# Mutating a minibinder against putative RNase MJ0125

The target was putative RNase MJ0125 from *Methanocaldococcus jannaschii*.

Target sequence: MPKRDIKAFLYDILSYMDDIINFTKDMDYEEFINNKAIKYAVIRCLEVIGEAVKKIPKDIREKYPHIPFKELAGMRDKLIHQYFGVDYLTVWETAKYEIPEIKKEFEKIIKDLEEK

Starting binder sequence: MTEQEGIREMRRNAQKIKDPEAKTRVSHAVFGQKFTDDEETKKKIRKNLRKLAKKMSGKDAEHIRKAVKAVQ

The predicted pose of the binder on its target:
């Protein structure tokens, strides 16, 4: 996969992470759980991120073993239960506290590709 | 204590870490504990955090050790 195609793809992943950060900015959990539009938007962004991560080439993923690619790819199935519904507290904590840290690592990938 | 409560305690300790690289690594470990199915991977995550704690000092090392203990 050419570097330009990978960079555009990674920028798309970053854009969804930025959307999550913006959607949860200046918000607490009580506000989040009571806002259907924001809840559904955050869940959708997490789903799209998980699908997009599956398409990152294996040789790229192996260069960044500290990034949780497998867990990102699988997180939707852990958050959404057919019989028990959505674990909104875990969705909130993932979006608010972990996505910003994971985004920093994706920014490093893009920076590495641009400087090299 | 439930696994979920342990993971939340792990996250609370991660948020108290001042060294940015250590905070990122522990935050990724919280994410891994939440979303991996594999107990061997969870053990490896905890082992890697214990190694990180040994390289750190002061309050940051303490918070890393508490994060690991919360999910043992």
């Amino acid at each position: 996969m050419p570097k330009r195609d990978i960079k555009a793809f990674l920028y798309d992943i970053l854009s969804y992470m930025d959307d999550i950060i913006n959607f949860t900015k200046d918000m607490d959990y009580e506000e989040f759980i009571n806002n259907k539009a924001i809840k559904y938007a955050v869940i959708r962004c997490l789903e799209v991120i998980g699908e997009a991560v599956k398409k990152i080439p294996k040789d790229i993923r192996e260069k960044y073993p500290h990034i949780p690619f497998k867990e990102l790819a699988g997180m939707r199935d852990k958050l959404i239960h057919q019989y028990f519904g959505v674990d909104y507290l875990t969705v909130w904590e993932t979006a608010k506290y972990e996505i910003p840290e994971i985004k920093k690592e994706f920014e490093k990938i893009i920076k590495d590709l641009e400087e090299k | 204590m439930t696994e979920q409560e342990g993971i939340r305690e792990m996250r609370r300790n991660a948020q108290k870490i001042k060294d940015p690289e250590a905070k990122t690594r522990v935050s990724h470990a919280v994410f891994g504990q939440k979303f991996t199915d594999d107990e061997e991977t969870k053990k490896k995550i905890r082992k890697n955090l214990r190694k990180l704690a040994k390289k750190m000092s002061g309050k940051d090392a303490e918070h890393i050790r508490k994060a690991v203990k919360a999910v043992q």

All structures and binding outcomes here were predicted by computation, and none was measured in an assay.

## The flanks of helix 2

Round 1. What R11K, G32H and D37E produced was much weaker predicted binding than the starting design. The binder's Arg11 had rested on target Tyr97, its Asp37 had formed a salt bridge with target Lys78, and its Gly32 had grazed target Glu71. The variant could not be placed reliably, so the loss could not be traced to one mutation.

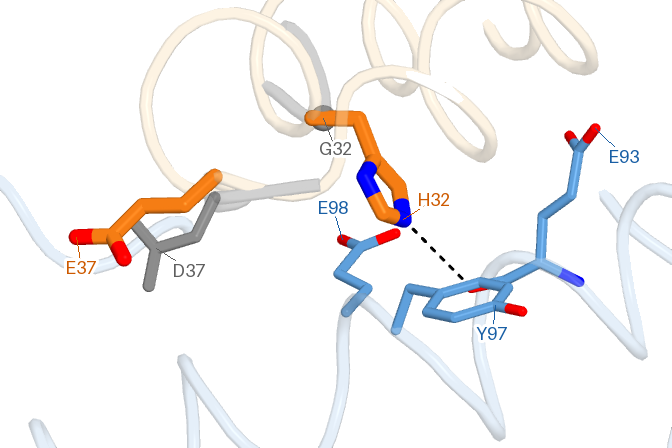
G32H and D37E, with the old binder overlaid on the new pose, old side chains in gray, new ones in orange, and target Glu93, Tyr97 and Glu98 in blue. These views use one predicted model apiece and draw its polar contacts as dashes; the text counts only contacts that most of the models share.

Round 2. R8Q, G32A and T36N rendered the binder more potent in predicted binding, and all were carried forward. The binder's Ala32 packed against target Glu71, and Asn36 added a hydrogen bond to that carboxylate. These gains may have outweighed the cost in helix 1, where Gln8 gave up Arg8's salt bridge to target Glu93.

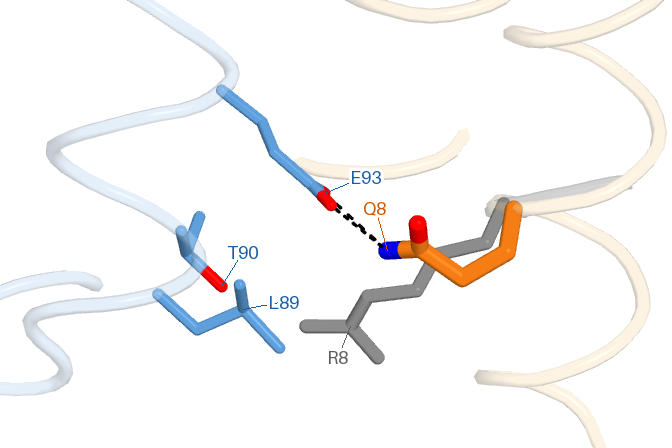
R8Q beside target Leu89, Thr90 and Glu93.

## The aromatic face of helix 2

Round 3. Against the best design so far, the R11Y, F31Y and F35T variant was predicted to bind far more weakly. The binder's Phe31 had nestled among target residues including Pro68, Leu72, Met75 and Ile102, while its Phe35 had covered target Met75, Lys78 and Leu79. No dependable pose emerged. A buried hydroxyl at 31, a smaller side chain at 35 or the loss of Arg11's salt bridge to target Glu93 could each have contributed.

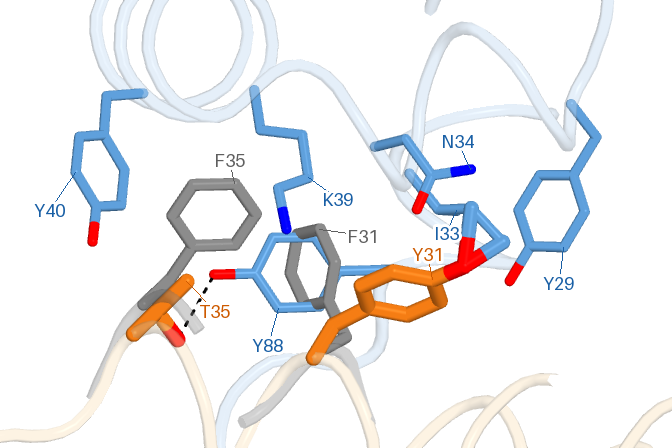
F31Y and F35T, with the old binder overlaid on the new pose, and target residues including Tyr29, Ile33 and Tyr40.

Round 4. Swapping in H28N, F31T and F35K left a weaker predicted binder. The binder's His28 had lain against target Ile102 and Glu105, but the pose changed: Asn28 and Thr31 now met target Tyr29, and Lys35 met target Ile33. Replacing both phenylalanines with polar residues probably left too little nonpolar surface to hold the original site.

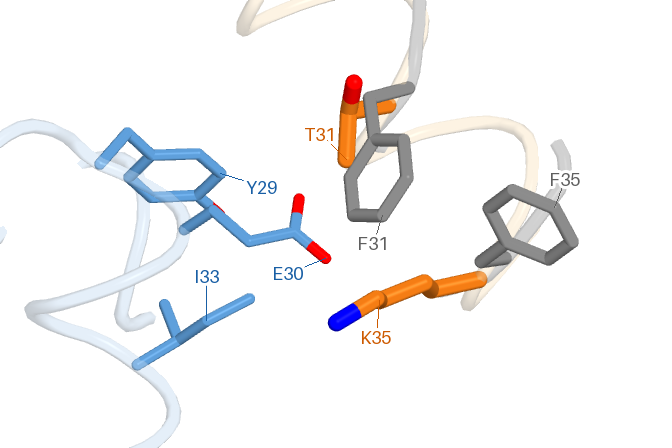
F31T and F35K, with the old binder overlaid on the new pose, and target Tyr29, Glu30 and Ile33.

## Helix 1, helix 2 and the following loop

Round 5. What Q8R and N36T produced was essentially unaltered predicted binding, and they were not kept. The binder's Arg8 regained its salt bridge to target Glu93 as Arg11 lost its own, and Thr36 lacked the hydrogen bond to target Glu71. This variant differed from the start only by G32A, suggesting that alanine's packing explained much of the gain in round 2.

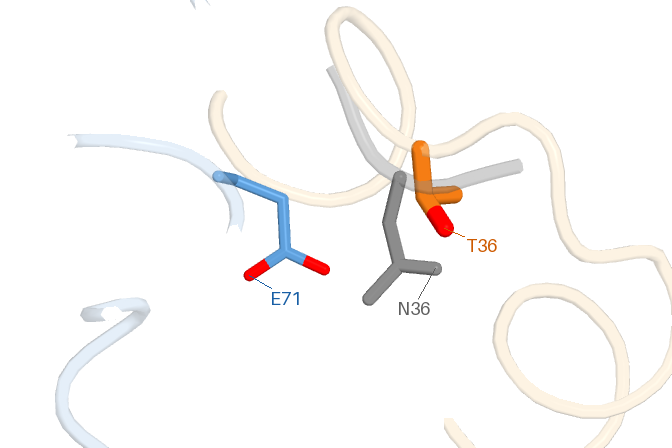
N36T beside target Glu71.

Round 6. H28A, F35M and N36S rendered the binder far less potent in the prediction, with no trustworthy pose. Alanine probably could not match His28's reach to target Ile102 and Glu105, and flexible methionine may have been a poor substitute for Phe35's flat ring. Serine also replaced the amide that had bonded to target Glu71.

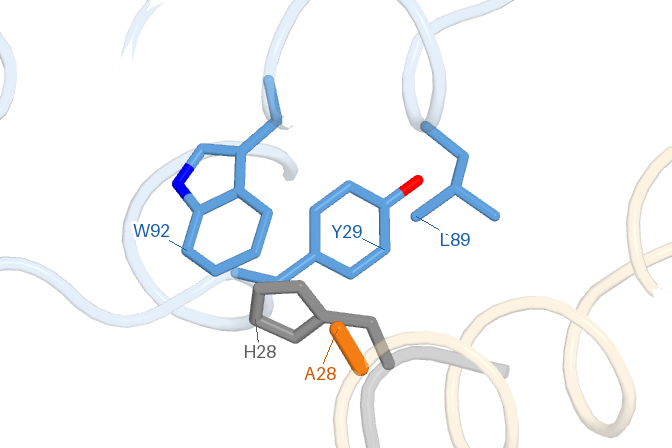
H28A, with the old binder overlaid on the new pose, and target Tyr29, Leu89 and Trp92.

Round 7. Compared with the best design so far, the Q8K, R11V and V30H variant had much weaker modelled binding. The binder's Gln8 had only skimmed the target, whereas Arg11 had engaged target Glu93 and Tyr97, and Val30 had leaned on target Glu98. The new placement was uncertain, but valine at 11 lacked arginine's length and charge, a plausible cost on this acidic surface.

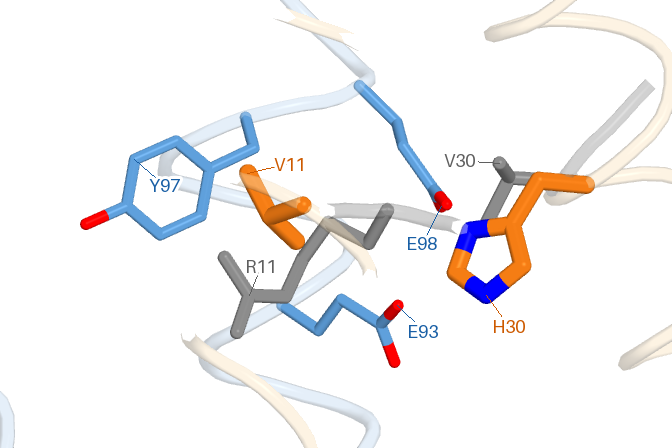
R11V and V30H with target Glu93, Tyr97 and Glu98.

## The nonpolar centre

Round 8. Swapping in H28L, F31L and A32G left a stronger predicted binder, which became the best design so far. The binder's Leu28 kept histidine's contacts with target Ile102 and Glu105 and also reached target His66, Ile67 and Pro68. Its Arg25 settled against target His66 too. This broader packing may have offset several losses: Leu31 fell short of target Met75 and Thr94, Gly32 only brushed the surface, and Asp37 lost its salt bridge.

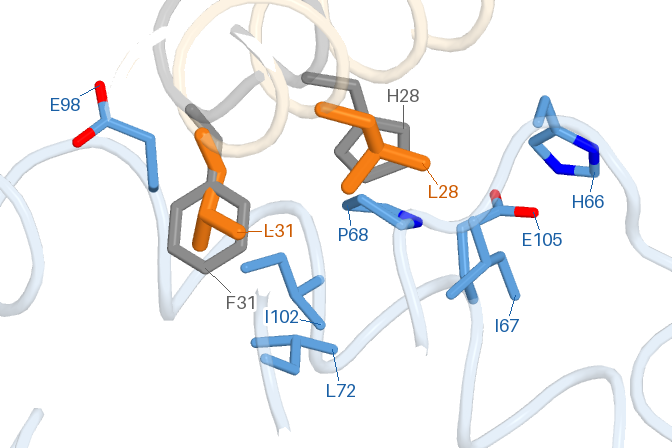
F31L and H28L among target His66, Ile67, Pro68, Leu72, Glu98, Ile102 and Glu105.

Round 9. What Q33M and F35Y produced was far tighter predicted binding, and both were kept. The binder's Tyr35 preserved the ring's packing around target Met75, Lys78 and Leu79, while adding packing and a hydrogen bond to target Thr94. Its Asp37 recovered the salt bridge to target Lys78. Neither residue at binder position 33 contacted the target consistently, so tyrosine offered the more visible explanation, although it was not tested alone.

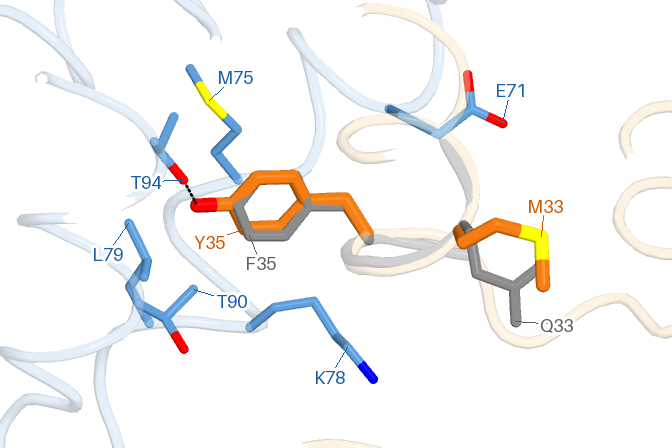
F35Y and Q33M with target Glu71, Met75, Lys78, Leu79, Thr90 and Thr94.

## The acidic rim and the adjoining pocket

Round 10. R11H, R25N and K34Y rendered predicted binding much weaker, and no pose was convincing. The binder's Arg11 had paired with target Glu93, Arg25 had lain on target His66, and Lys34 had bonded to target Thr94 and Glu98. Removing so much positive charge probably suited this glutamate-rich face poorly.

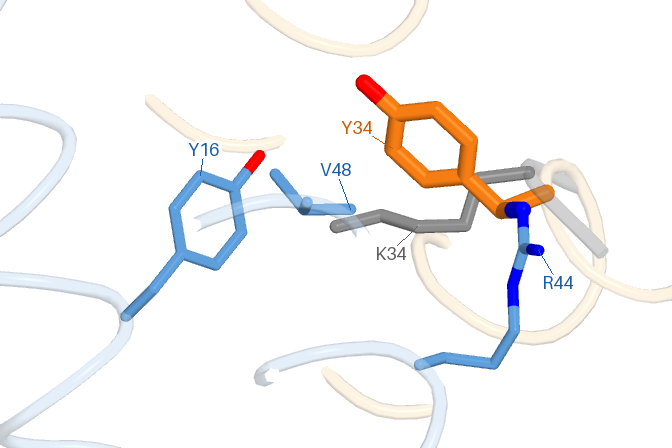
K34Y, with the old binder overlaid on the new pose, and target Tyr16, Arg44 and Val48.

Round 11. Set against the best design so far, the Q8R, N13L and K34I variant was predicted to bind slightly more weakly. The binder's Ile34 lost lysine's hydrogen bond to target Thr94 and salt bridge to target Glu98. Its arginines may have softened the loss, since Arg11 picked up target Glu98 and Arg8 replaced Gln8's hydrogen bond to target Glu93 with a salt bridge. Binder position 13 had no lasting contact before or after.

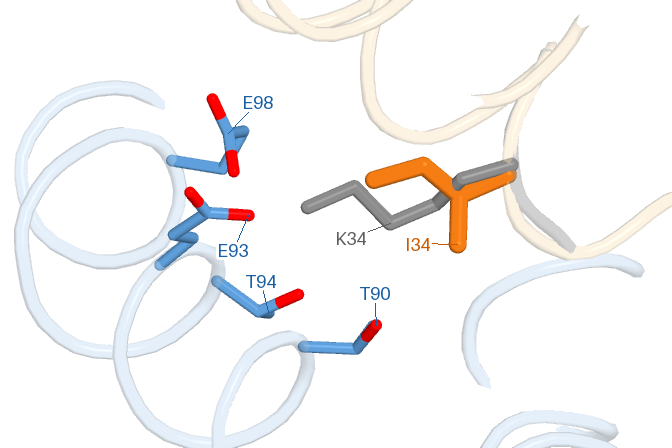
K34I with target Thr90, Glu93, Thr94 and Glu98.

Round 12. Swapping in L31V and Y35S left a far weaker predicted binder that could not be positioned with confidence. The binder's Leu31 had reached target Leu72 and Ile102, and Tyr35 had spanned target Met75, Leu79 and Thr94. Shortening both side chains probably left the centre of the site underfilled.

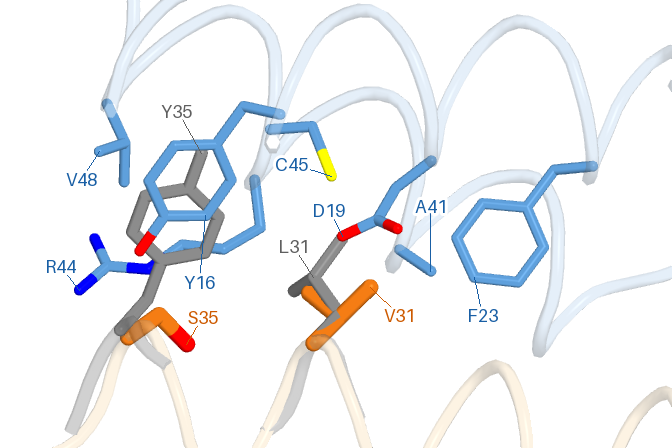
Y35S and L31V, with the old binder overlaid on the new pose, and target residues including Tyr16, Phe23 and Arg44.

Round 13. What Q8R and L31F produced was about the same computed binding, so neither was adopted. The binder's Phe31 extended to target Met75 and Thr94, and Arg8 formed a salt bridge with target Glu93. However, its Arg25 and Leu28 came away from target His66, and Leu28 also left target Ile67. The gains and losses appeared to cancel.

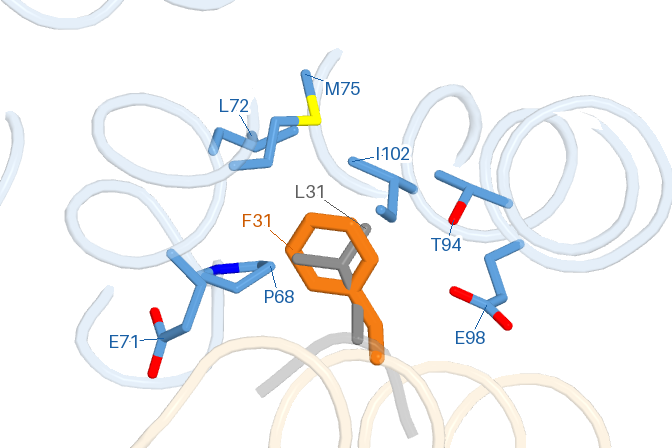
L31F among target Pro68, Glu71, Leu72, Met75, Thr94, Glu98 and Ile102.

Round 14. Q8R, K34R and D38S rendered the binder more potent in predicted binding and were carried forward. The binder's Arg34 gave up lysine's hydrogen bond to target Thr94 but bridged both target Glu93 and Glu98, a span suited to its broad guanidinium group. Its Arg8 packed against target Leu89 and Glu93. Binder position 38 made no stable contact, though removing a negative charge may have helped against an acidic surface. The individual contributions remained unresolved.

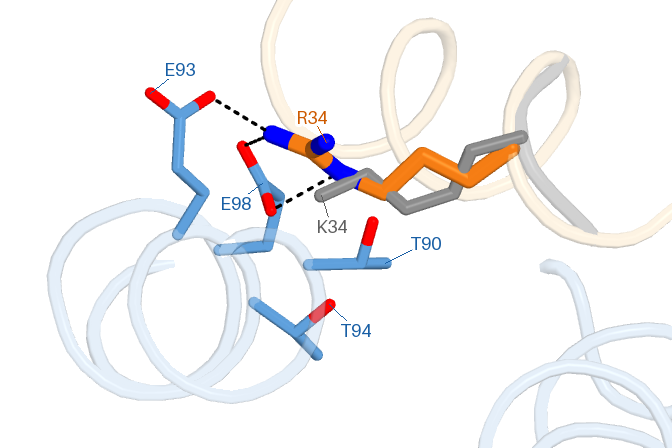
K34R with target Thr90, Glu93, Thr94 and Glu98.

Round 15. The L31F and R34I variant and the best design so far were predicted to bind about equally, and the variant was set aside. The binder's Ile34 lost the salt bridges, and Leu28 slipped off target Ile67 and Glu105. Meanwhile Phe31 reached target Met75 and Thr94, and binder Arg11 again took over target Glu98, which may have made a charge at 34 dispensable.

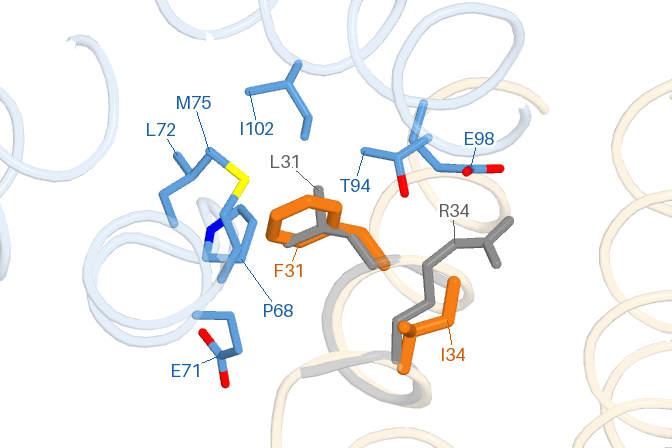
L31F and R34I with target residues including Leu72, Met75, Thr94 and Glu98.

Round 16. Swapping in R11Y, S27N and R34Y left a much weaker predicted binder with no reliable placement. The binder's Ser27 had sat against target Glu101, and the two arginines had supplied the salt bridges to target Glu93 and Glu98. With both replaced by tyrosine, presumably neither position could cover for the other.

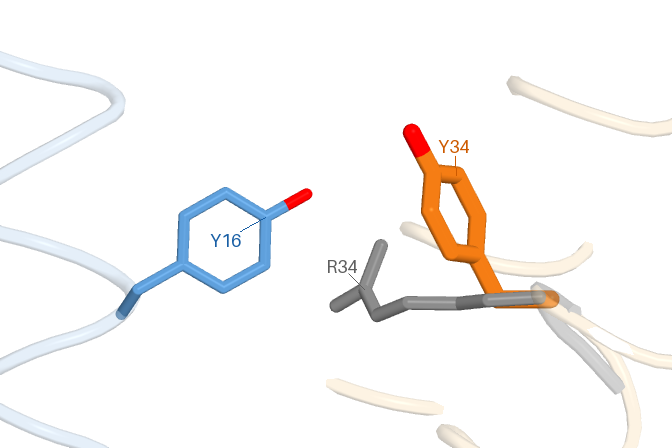
R34Y, with the old binder overlaid on the new pose, and target Tyr16.

## The whole interface

The best design overall came from round 14 and was predicted to bind far better than the start. It carried H28L, F31L, Q33M, K34R, F35Y, T36N and D38S, with positions 8 and 32 back at their original residues.

Final binder sequence: MTEQEGIREMRRNAQKIKDPEAKTRVSLAVLGMRYNDSEETKKKIRKNLRKLAKKMSGKDAEHIRKAVKAVQ

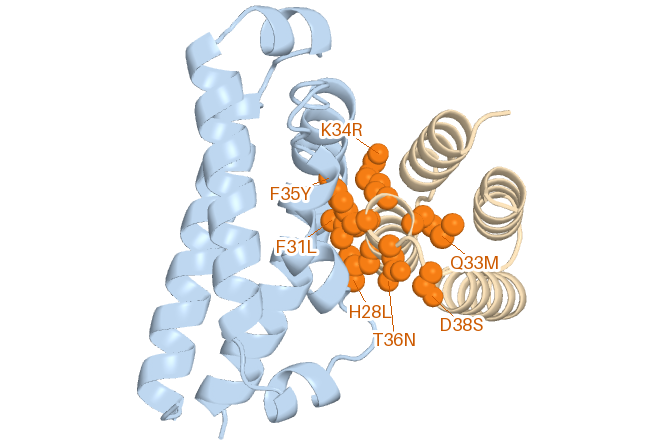
The final complex, with the target in pale blue, the binder in pale orange, and side chains that differ from the start as orange spheres.

The predictions favored a binder whose helix 2 laid substantial hydrophobic side chains across the target's nonpolar centre. That meant leucine at 28 against target Ile67, Pro68 and Ile102, and either leucine or phenylalanine at 31 against target Leu72. At 35 it meant an aromatic ring over target Met75 and Leu79, preferably tyrosine bonding to target Thr94.

At the acidic rim, the predictions favored binder Arg11 against target Glu93 and Tyr97. The best design also had arginine at 34, although isoleucine was tolerated there when Arg11 covered target Glu98. The binder loop's bonds to target Glu71 and Lys78 appeared less essential.

The predictions argued against shrinking binder positions 28 and 31 to small side chains, removing the ring at 35, placing tyrosine at 34 or replacing Arg11. Each of these changes came alongside other mutations, so the cautions rested on recurring patterns rather than isolated tests.